# Nanobody mutations against RNA polymerase subunit sigma-70

The target was RNA polymerase subunit sigma-70 from Eubacteriales, possibly a single domain of it.

Target sequence: MRQEVYLVTKDRLRQIESLVCELEEERERFAREARHHKRIEETYGVGCLFGRDALDAARDRLQAIEAECQDERDTVRQWIDNVSDSMTRRALRLRYLDGKSWSECARRMGYADESGPRKLVERYMRMD

Starting nanobody, numbered sequentially like the target: EVQLVESGGGLVQAGGSLRLSCVASGITVDYRTMAWYRQPPGNERDWVATIKIIGTEYADSVKGRFTVSRDNAKNTLYLQMNSLEPEDTATYYCWDKLKKIWGQGTLVTVSS

Backbone model:
Amino acid sequence: MRQEVYLVTKDRLRQIESLVCELEEERERFAREARHHKRIEETYGVGCLFGRDALDAARDRLQAIEAECQDERDTVRQWIDNVSDSMTRRALRLRYLDGKSWSECARRMGYADESGPRKLVERYMRMD
Amino acid sequence: EVQLVESGGGLVQAGGSLRLSCVASGITVDYRTMAWYRQPPGNERDWVATIKIIGTEYADSVKGRFTVSRDNAKNTLYLQMNSLEPEDTATYYCWDKLKKIWGQGTLVTVSS
């Protein structure tokens, strides 16, 4: 396998944001299946097969998306760590690793409004 | 227990098409990074294609001819192979990154 770090593009960052939303949806779906399984056990006793299959499938999906999200986060972290411009690196860390809003990024970085760090990142990503 | 079972291999003439299937059990294929590899006779196993949650990647030798996809309802990974060449002759394997599990392989022979 090649050891090259994948280029992180603006499109990839957008996809990762959508992936975080999917992770939360799968967490909710698993929680729902777990509650259903608990009710089935309270009604019919431990070992009801129908609730077991659905719960196991939801668990597998959640574990898979959690692992994939961690892999993507690790890739993005490595890429951000190699960004040479300090202000760009700080904005990327706050926004994509720490999950802060652009408004919070601006506040922490000393910008007057949220467009400052957002435009900084957009300019950097556009050059690649 | 986790198992990957490939099928759909066979003999096909150059220029033809073939679709391989990899049926998974013991895991769901949703969201997972999975891949197709191939081993030509007498050679090492070569990477063919990878499907990830955020996209797909292909070896240069198969770009534009092969397409990887999955059907979550059938818990199956597919490899659609078009414009087959004799150099595509190999045993094709399905692979799951998270569990590091291989299938048993399915033989594809492309005749001139």

All structures and binding changes were computed predictions, not laboratory measurements.

## 1. Y31→W + E57→K + L98→E

In the starting binder, the first reference, CDR1 residue Y31 hydrogen-bonded to target E26 and lay against E26, R61, A64 and I65. Binder E57 (CDR2) had no stable partner, and L98 (CDR3) rested on target A67. The combination was a large predicted loss for binding. No reliable complex emerged, so contacts could not show which mutation was responsible.

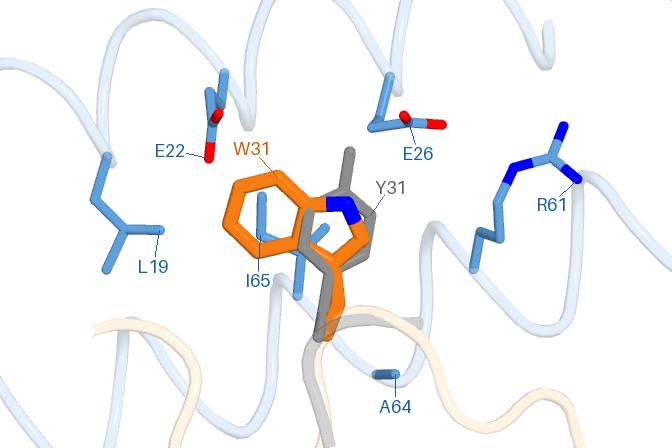
Y31→W overlaid on the reference pose, with the old side chain gray, the new one orange, and target L19, E22, E26, R61, A64 and I65 blue. In every panel, a dashed line is a polar contact in that particular model; the text goes by what most predictions agree on, which may be fewer bonds.

## 2. Y31→M + I53→Y

This mutant replaced Y31, the partner of target E26, and CDR2 residue I53, which sat against target L19 and I65. Its predicted grip loosened sharply, and it could not be placed with confidence. Methionine lacks tyrosine's hydroxyl, and the new tyrosine may have crowded the hydrophobic patch.

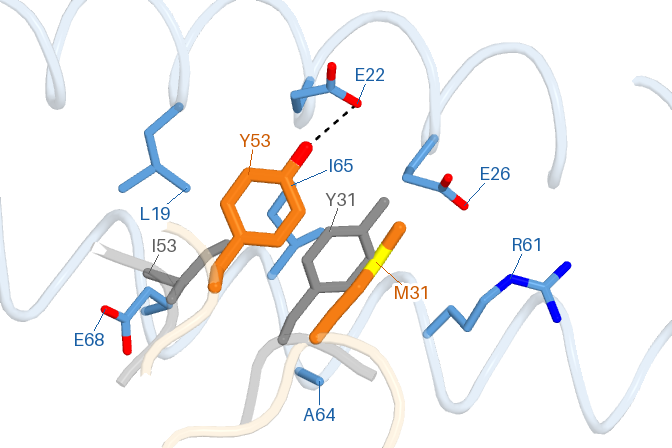
Y31→M + I53→Y near target L19, E26, R61 and I65.

## 3. D30→S + Y31→R + E57→Q

Binder D30 (CDR1) formed a salt bridge with target R61, which Y31 also touched; E57 had no lasting contact. Carrying these mutations, the binder was predicted to bind worse than the reference. Its position was uncertain. Removing an acid and adding a base beside target R61 may have been unfavorable.

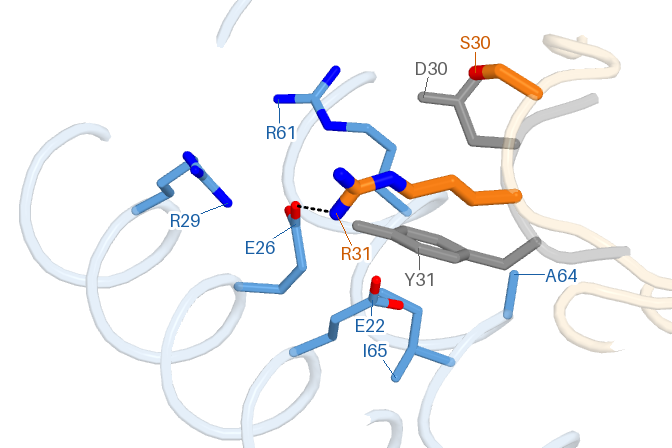
D30→S + Y31→R near target E22, E26 and R61.

## 4. D30→R

This mutation reversed the charge of the binder residue paired with target R61. With it, the binder was expected to bind far worse. No dependable pose was found, but trading a salt bridge for repulsion between two arginines was a plausible cause.

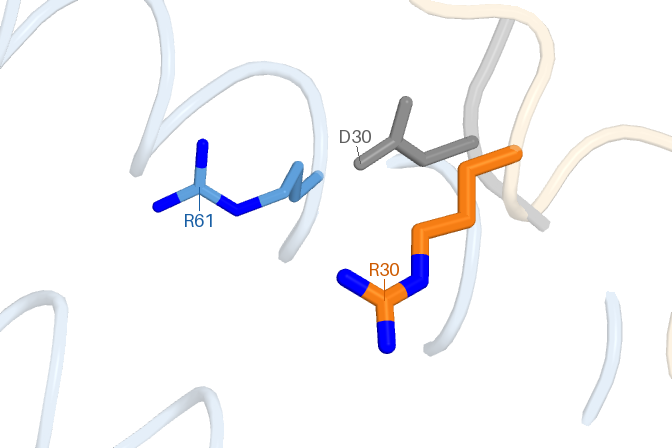
D30→R beside target R61.

## 5. V29→I + R32→Y + T33→A

In CDR1, V29 had no stable contact, R32 grazed target A64 and E68, and T33 hydrogen-bonded to E68 through backbone and side chain. The set was a predicted loss for binding.

The binder shifted: Y32 met target A64, A33 held nothing, and CDR2 took up target E68. Binder Y31 lost target E26, and D30 no longer lay against R61. Those losses may have outweighed the new contacts.

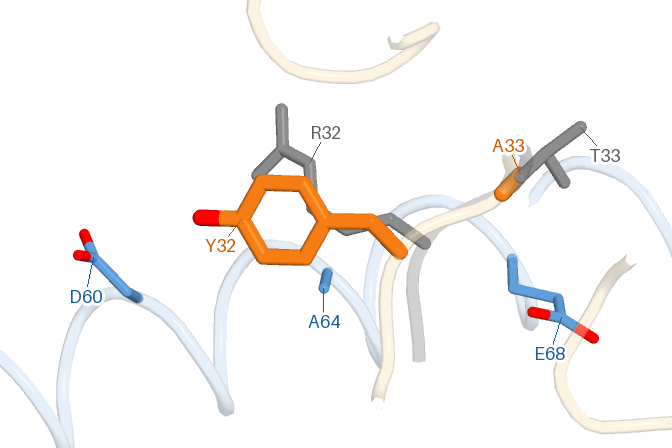
R32→Y + T33→A with target D60, A64 and E68.

## 6. D30→N + I53→F + L98→R

Binder D30 paired with target R61, I53 touched target L19 and I65, and L98 touched target A67. The mutant's modelled grip loosened greatly, leaving no trustworthy pose. The lost negative charge or the bulky ring at 53 could have contributed, though neither was isolated.

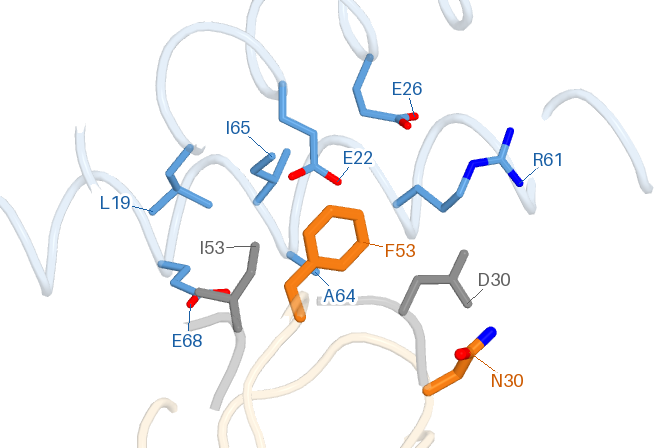
D30→N + I53→F near target L19, R61 and I65.

## 7. Y31→K

Lysine replaced the binder ring that spanned target E26, R61, A64 and I65. Carrying Y31→K, the binder bound worse than the reference in the prediction.

K31 formed a salt bridge with target E22 but kept only I65 of the old partners. Nearby contacts rearranged, and binder T33 lost its backbone bond to target E68. The new charge pair apparently did not make up for the ring's broad packing.

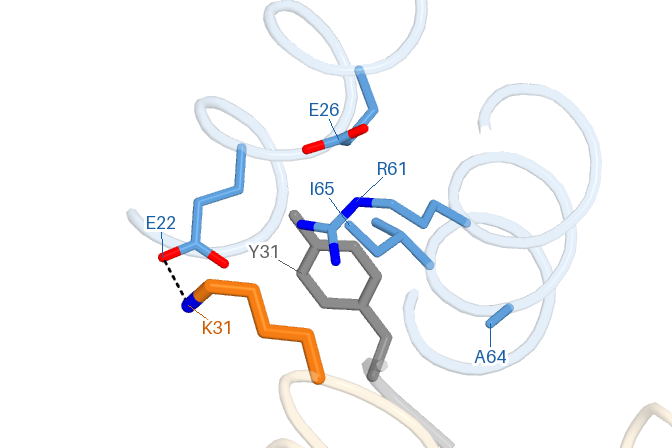
Y31→K among target E22, E26, R61, A64 and I65.

## 8. I53→V

This mutation trimmed one carbon from the side chain lying against target L19 and I65. Once it was made, the binder was predicted to bind much worse. No convincing complex formed. Valine was perhaps too short to reach across the hydrophobic patch.

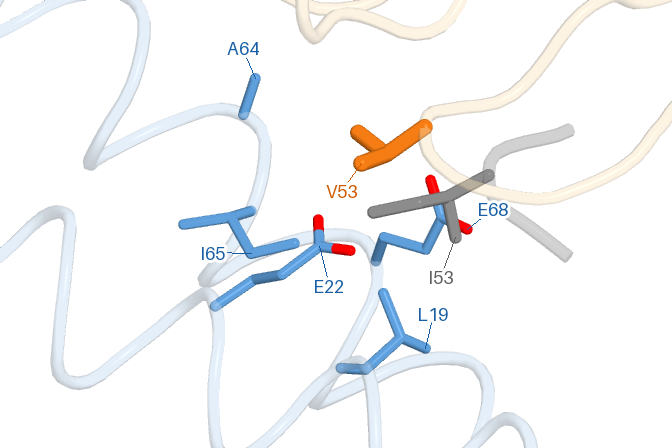
I53→V near target L19, I65 and E68.

## 9. T28→P + D30→R + I54→L

Binder T28 (CDR1) brushed target D60 and R61, and D30 paired with R61. In CDR2, I54 lay against target Q15, I16, L19 and E72. These mutations were a large computed loss for binding, with no reliable placement. D30→R had done similar harm alone, so the effects of the other two remained unknown.

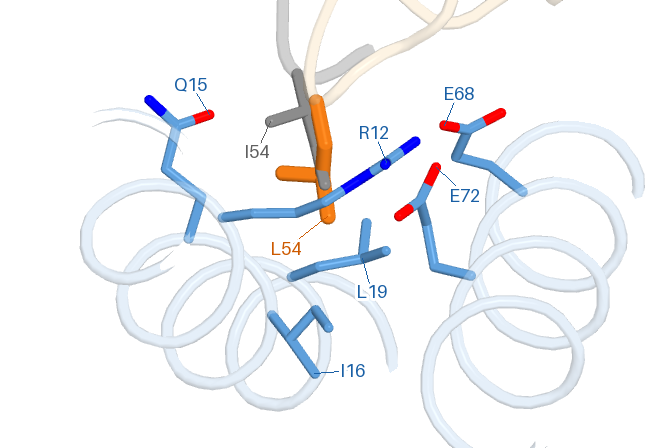
I54→L near target Q15, I16, L19 and E72.

## 10. D30→S + Y31→R + L98→F

Binder D30 and Y31 shared target R61, while L98 rested on target A67. The predicted grip of this mutant weakened severely, and its pose was unresolved. It shared its CDR1 mutations with mutant 3, again suggesting a charge mismatch near target R61, although the part played by F98 was not isolated.

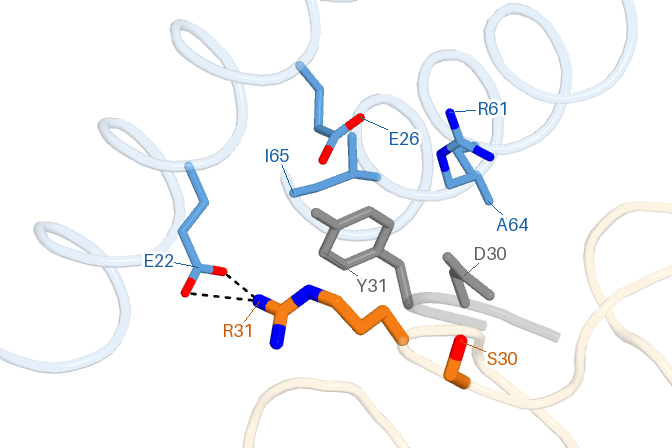
D30→S + Y31→R with target E26, R61, A64 and I65.

## 11. I54→R

Binder I54 touched both hydrophobic target residues (I16, L19) and polar ones (Q15, E72). Carrying I54→R, the binder was predicted to bind about as well as the reference, which stayed unchanged.

R54 formed a salt bridge with target E72 and lay against the like-charged target R12. Binder K52 lost both its own bridge to E72 and its closeness to R12, so one cation seemed simply to have replaced another.

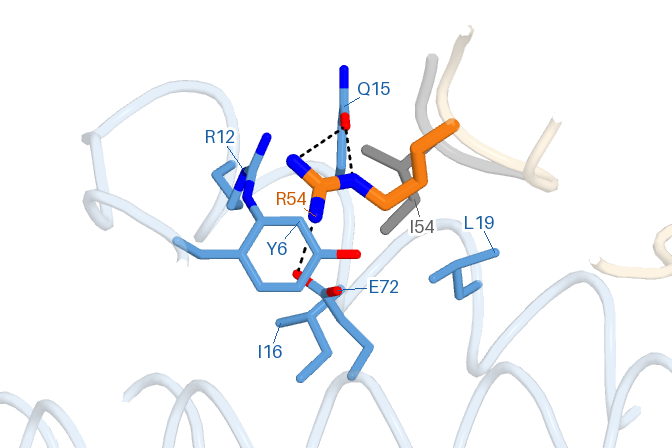
I54→R near target R12, Q15, I16, L19 and E72.

## 12. L98→Y

A larger, hydroxyl-bearing ring replaced the CDR3 leucine on target A67. With this mutation, the binder was expected to bind far worse. No pose was secure enough to show why; in this setting, the ring may have fitted poorly or its hydroxyl lacked a partner.

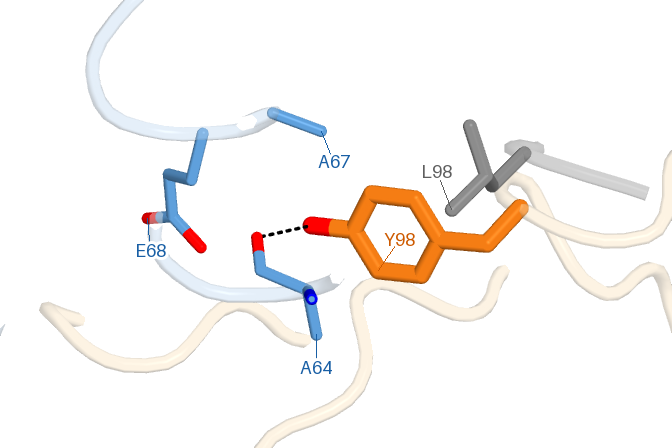
L98→Y beside target A64, A67 and E68.

## 13. T33→G

Glycine removed the side chain of binder T33, a residue that held target E68 by both hydroxyl and backbone. T33→G was a predicted gain for binding, and the mutant became the reference.

G33 made no stable contact. Target E68 instead bonded to the backbone of binder I53 and I54 and lay against K52, while D30 and Y31 gave up some contacts. Removing threonine probably let the carboxylate settle against CDR2. Mutant 5 had gained the same E68 contacts, however, so they did not guarantee improvement.

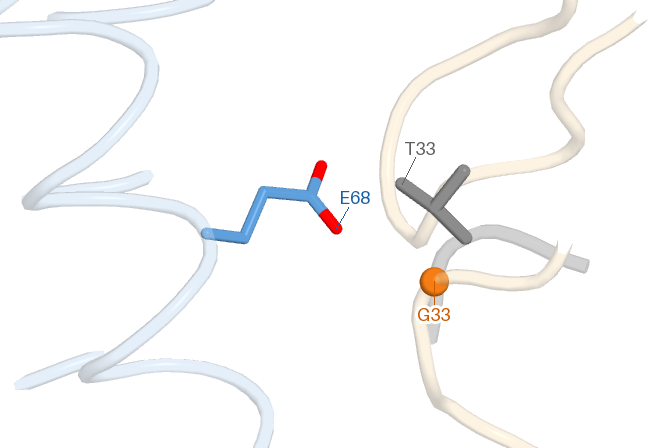
T33→G beside target E68.

## 14. R32→H + I53→L

In the new reference, binder R32 only skimmed target A64. Binder I53 touched target L19, A64, I65 and E68, with a backbone bond to E68. The double mutant's predicted grip tightened, and it became the reference.

H32 hydrogen-bonded to target D60 and lay against D60 and A64, while L53 kept all the old partners except A64. The pose shifted, bringing binder framework residues D46 and W47 onto target R2 and Q3, and the T28 backbone into a bond with D60. Binder Y31 lost target E22 and I65, and K97 lost its salt bridge to target D71. The added contacts may have outweighed these losses, but neither mutation could be credited alone.

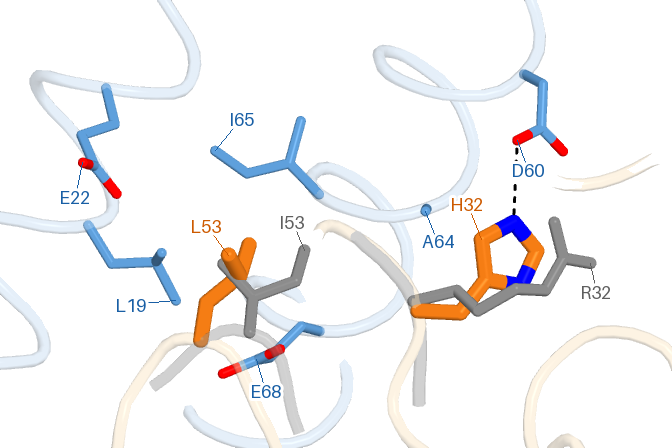
R32→H + I53→L near target L19, D60, A64, I65 and E68.

## 15. Y31→F + G33→A + L98→F

Binder Y31 now lay against target E26 and R61, hydrogen-bonding to E26. G33 had no steady partner, and L98 touched target Q63 and A64. Carrying all three mutations, the binder was predicted to bind better than the reference, and replaced it.

F31 kept both packing partners without the hydroxyl, A33 made no lasting contact, and F98 covered target Q63, A64 and A67. Binder D30 settled against target R61 again, while T28 lost its bond to target D60 and H32 left target A64. Wider coverage of the helix by F98 may have helped, though it was not isolated. The altered pose might explain why a ring was tolerated here after the losses in mutants 10 and 12.

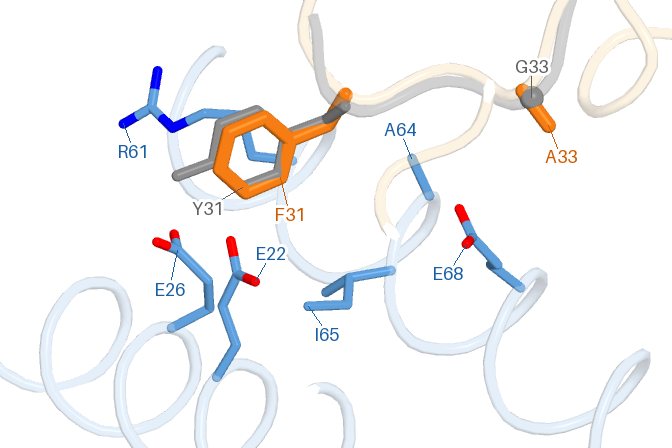
Y31→F + G33→A near target E26, R61 and E68.

## 16. T28→R

Binder T28 made only glancing contact with target D60. With arginine there, the binder was expected to bind far worse than the reference.

R28 found no stable partner. Binder D30 came away from target R61, F31 left target E26, and I54 traded target R12 for L19. A long cation near target R61 may have unsettled CDR1.

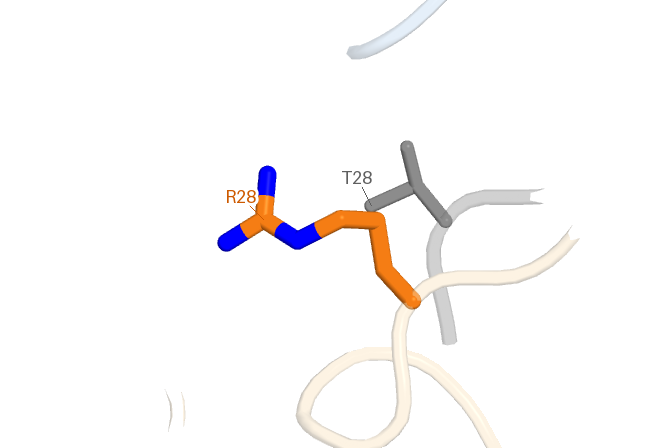
T28→R, with no target residue close enough to be drawn.

## 17. K52→Y + F98→L

Binder K52 (CDR2) lay on target E68 and formed a salt bridge with E72, close to the like-charged R12. Binder F98 covered target Q63, A64 and A67. The pair was a large predicted loss for binding, and no credible pose remained. Losing the salt bridge and the CDR3 ring may have cost more than any relief from repulsion.

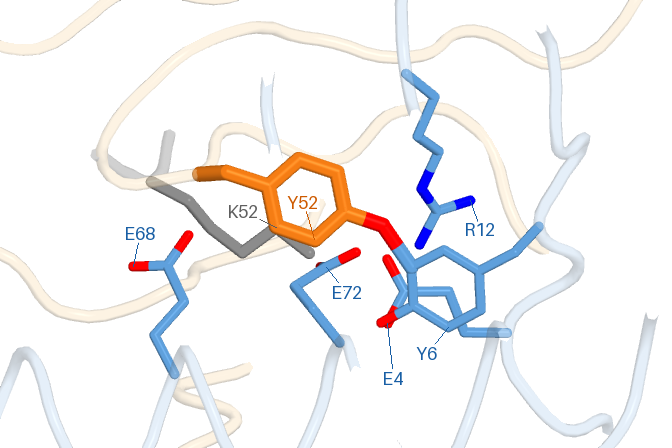
K52→Y among target E4, Y6, R12, E68 and E72.

## The final design and what the target favored

Mutant 15 was the best design, differing from the start by Y31→F + R32→H + T33→A + I53→L + L98→F. It was predicted to bind far better than the starting nanobody, with moderate confidence in the interface.

Final sequence: EVQLVESGGGLVQAGGSLRLSCVASGITVDFHAMAWYRQPPGNERDWVATIKLIGTEYADSVKGRFTVSRDNAKNTLYLQMNSLEPEDTATYYCWDKFKKIWGQGTLVTVSS

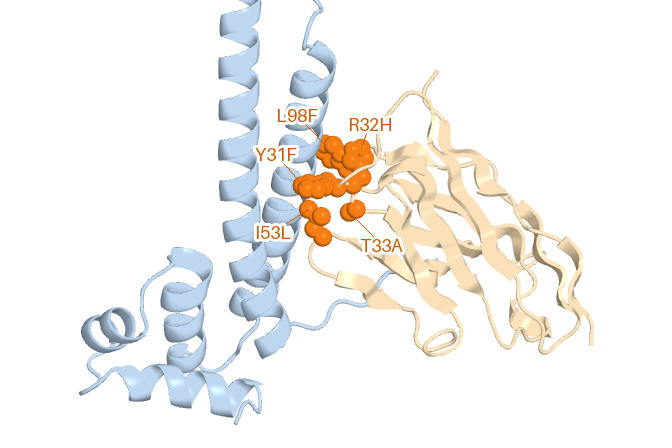
The final complex, with the target pale blue, the binder pale orange and the side chains that differ from the start as orange spheres.

The predictions favored closely fitted hydrophobic side chains on the target's helices, surrounded by polar partners. Binder position 53 suited isoleucine or leucine against target L19 and I65. The backbone at 53 and 54 held target E68, an arrangement seen with glycine or alanine at 33. Position 54 accepted isoleucine or arginine, and K52 paired with target E72.

In CDR1, the favored residues were aspartate at 30 beside target R61, tyrosine or phenylalanine at 31 across target E26 and R61, and histidine at 32 bonded to target D60. In CDR3, phenylalanine at 98 covered target Q63, A64 and A67, although all five final substitutions were supported only in combinations. Binder framework residues Y37 and E44 to W47 met the target's N-terminal loop, T50 and K97 engaged target E4, and E57 paired with target R12.

The predictions disfavored arginine at binder position 28 or 30, lysine at 31, valine at 53 and tyrosine at 98, each tested alone. Aromatic residues at 52 or 53 also looked worth avoiding, though they appeared only alongside other mutations.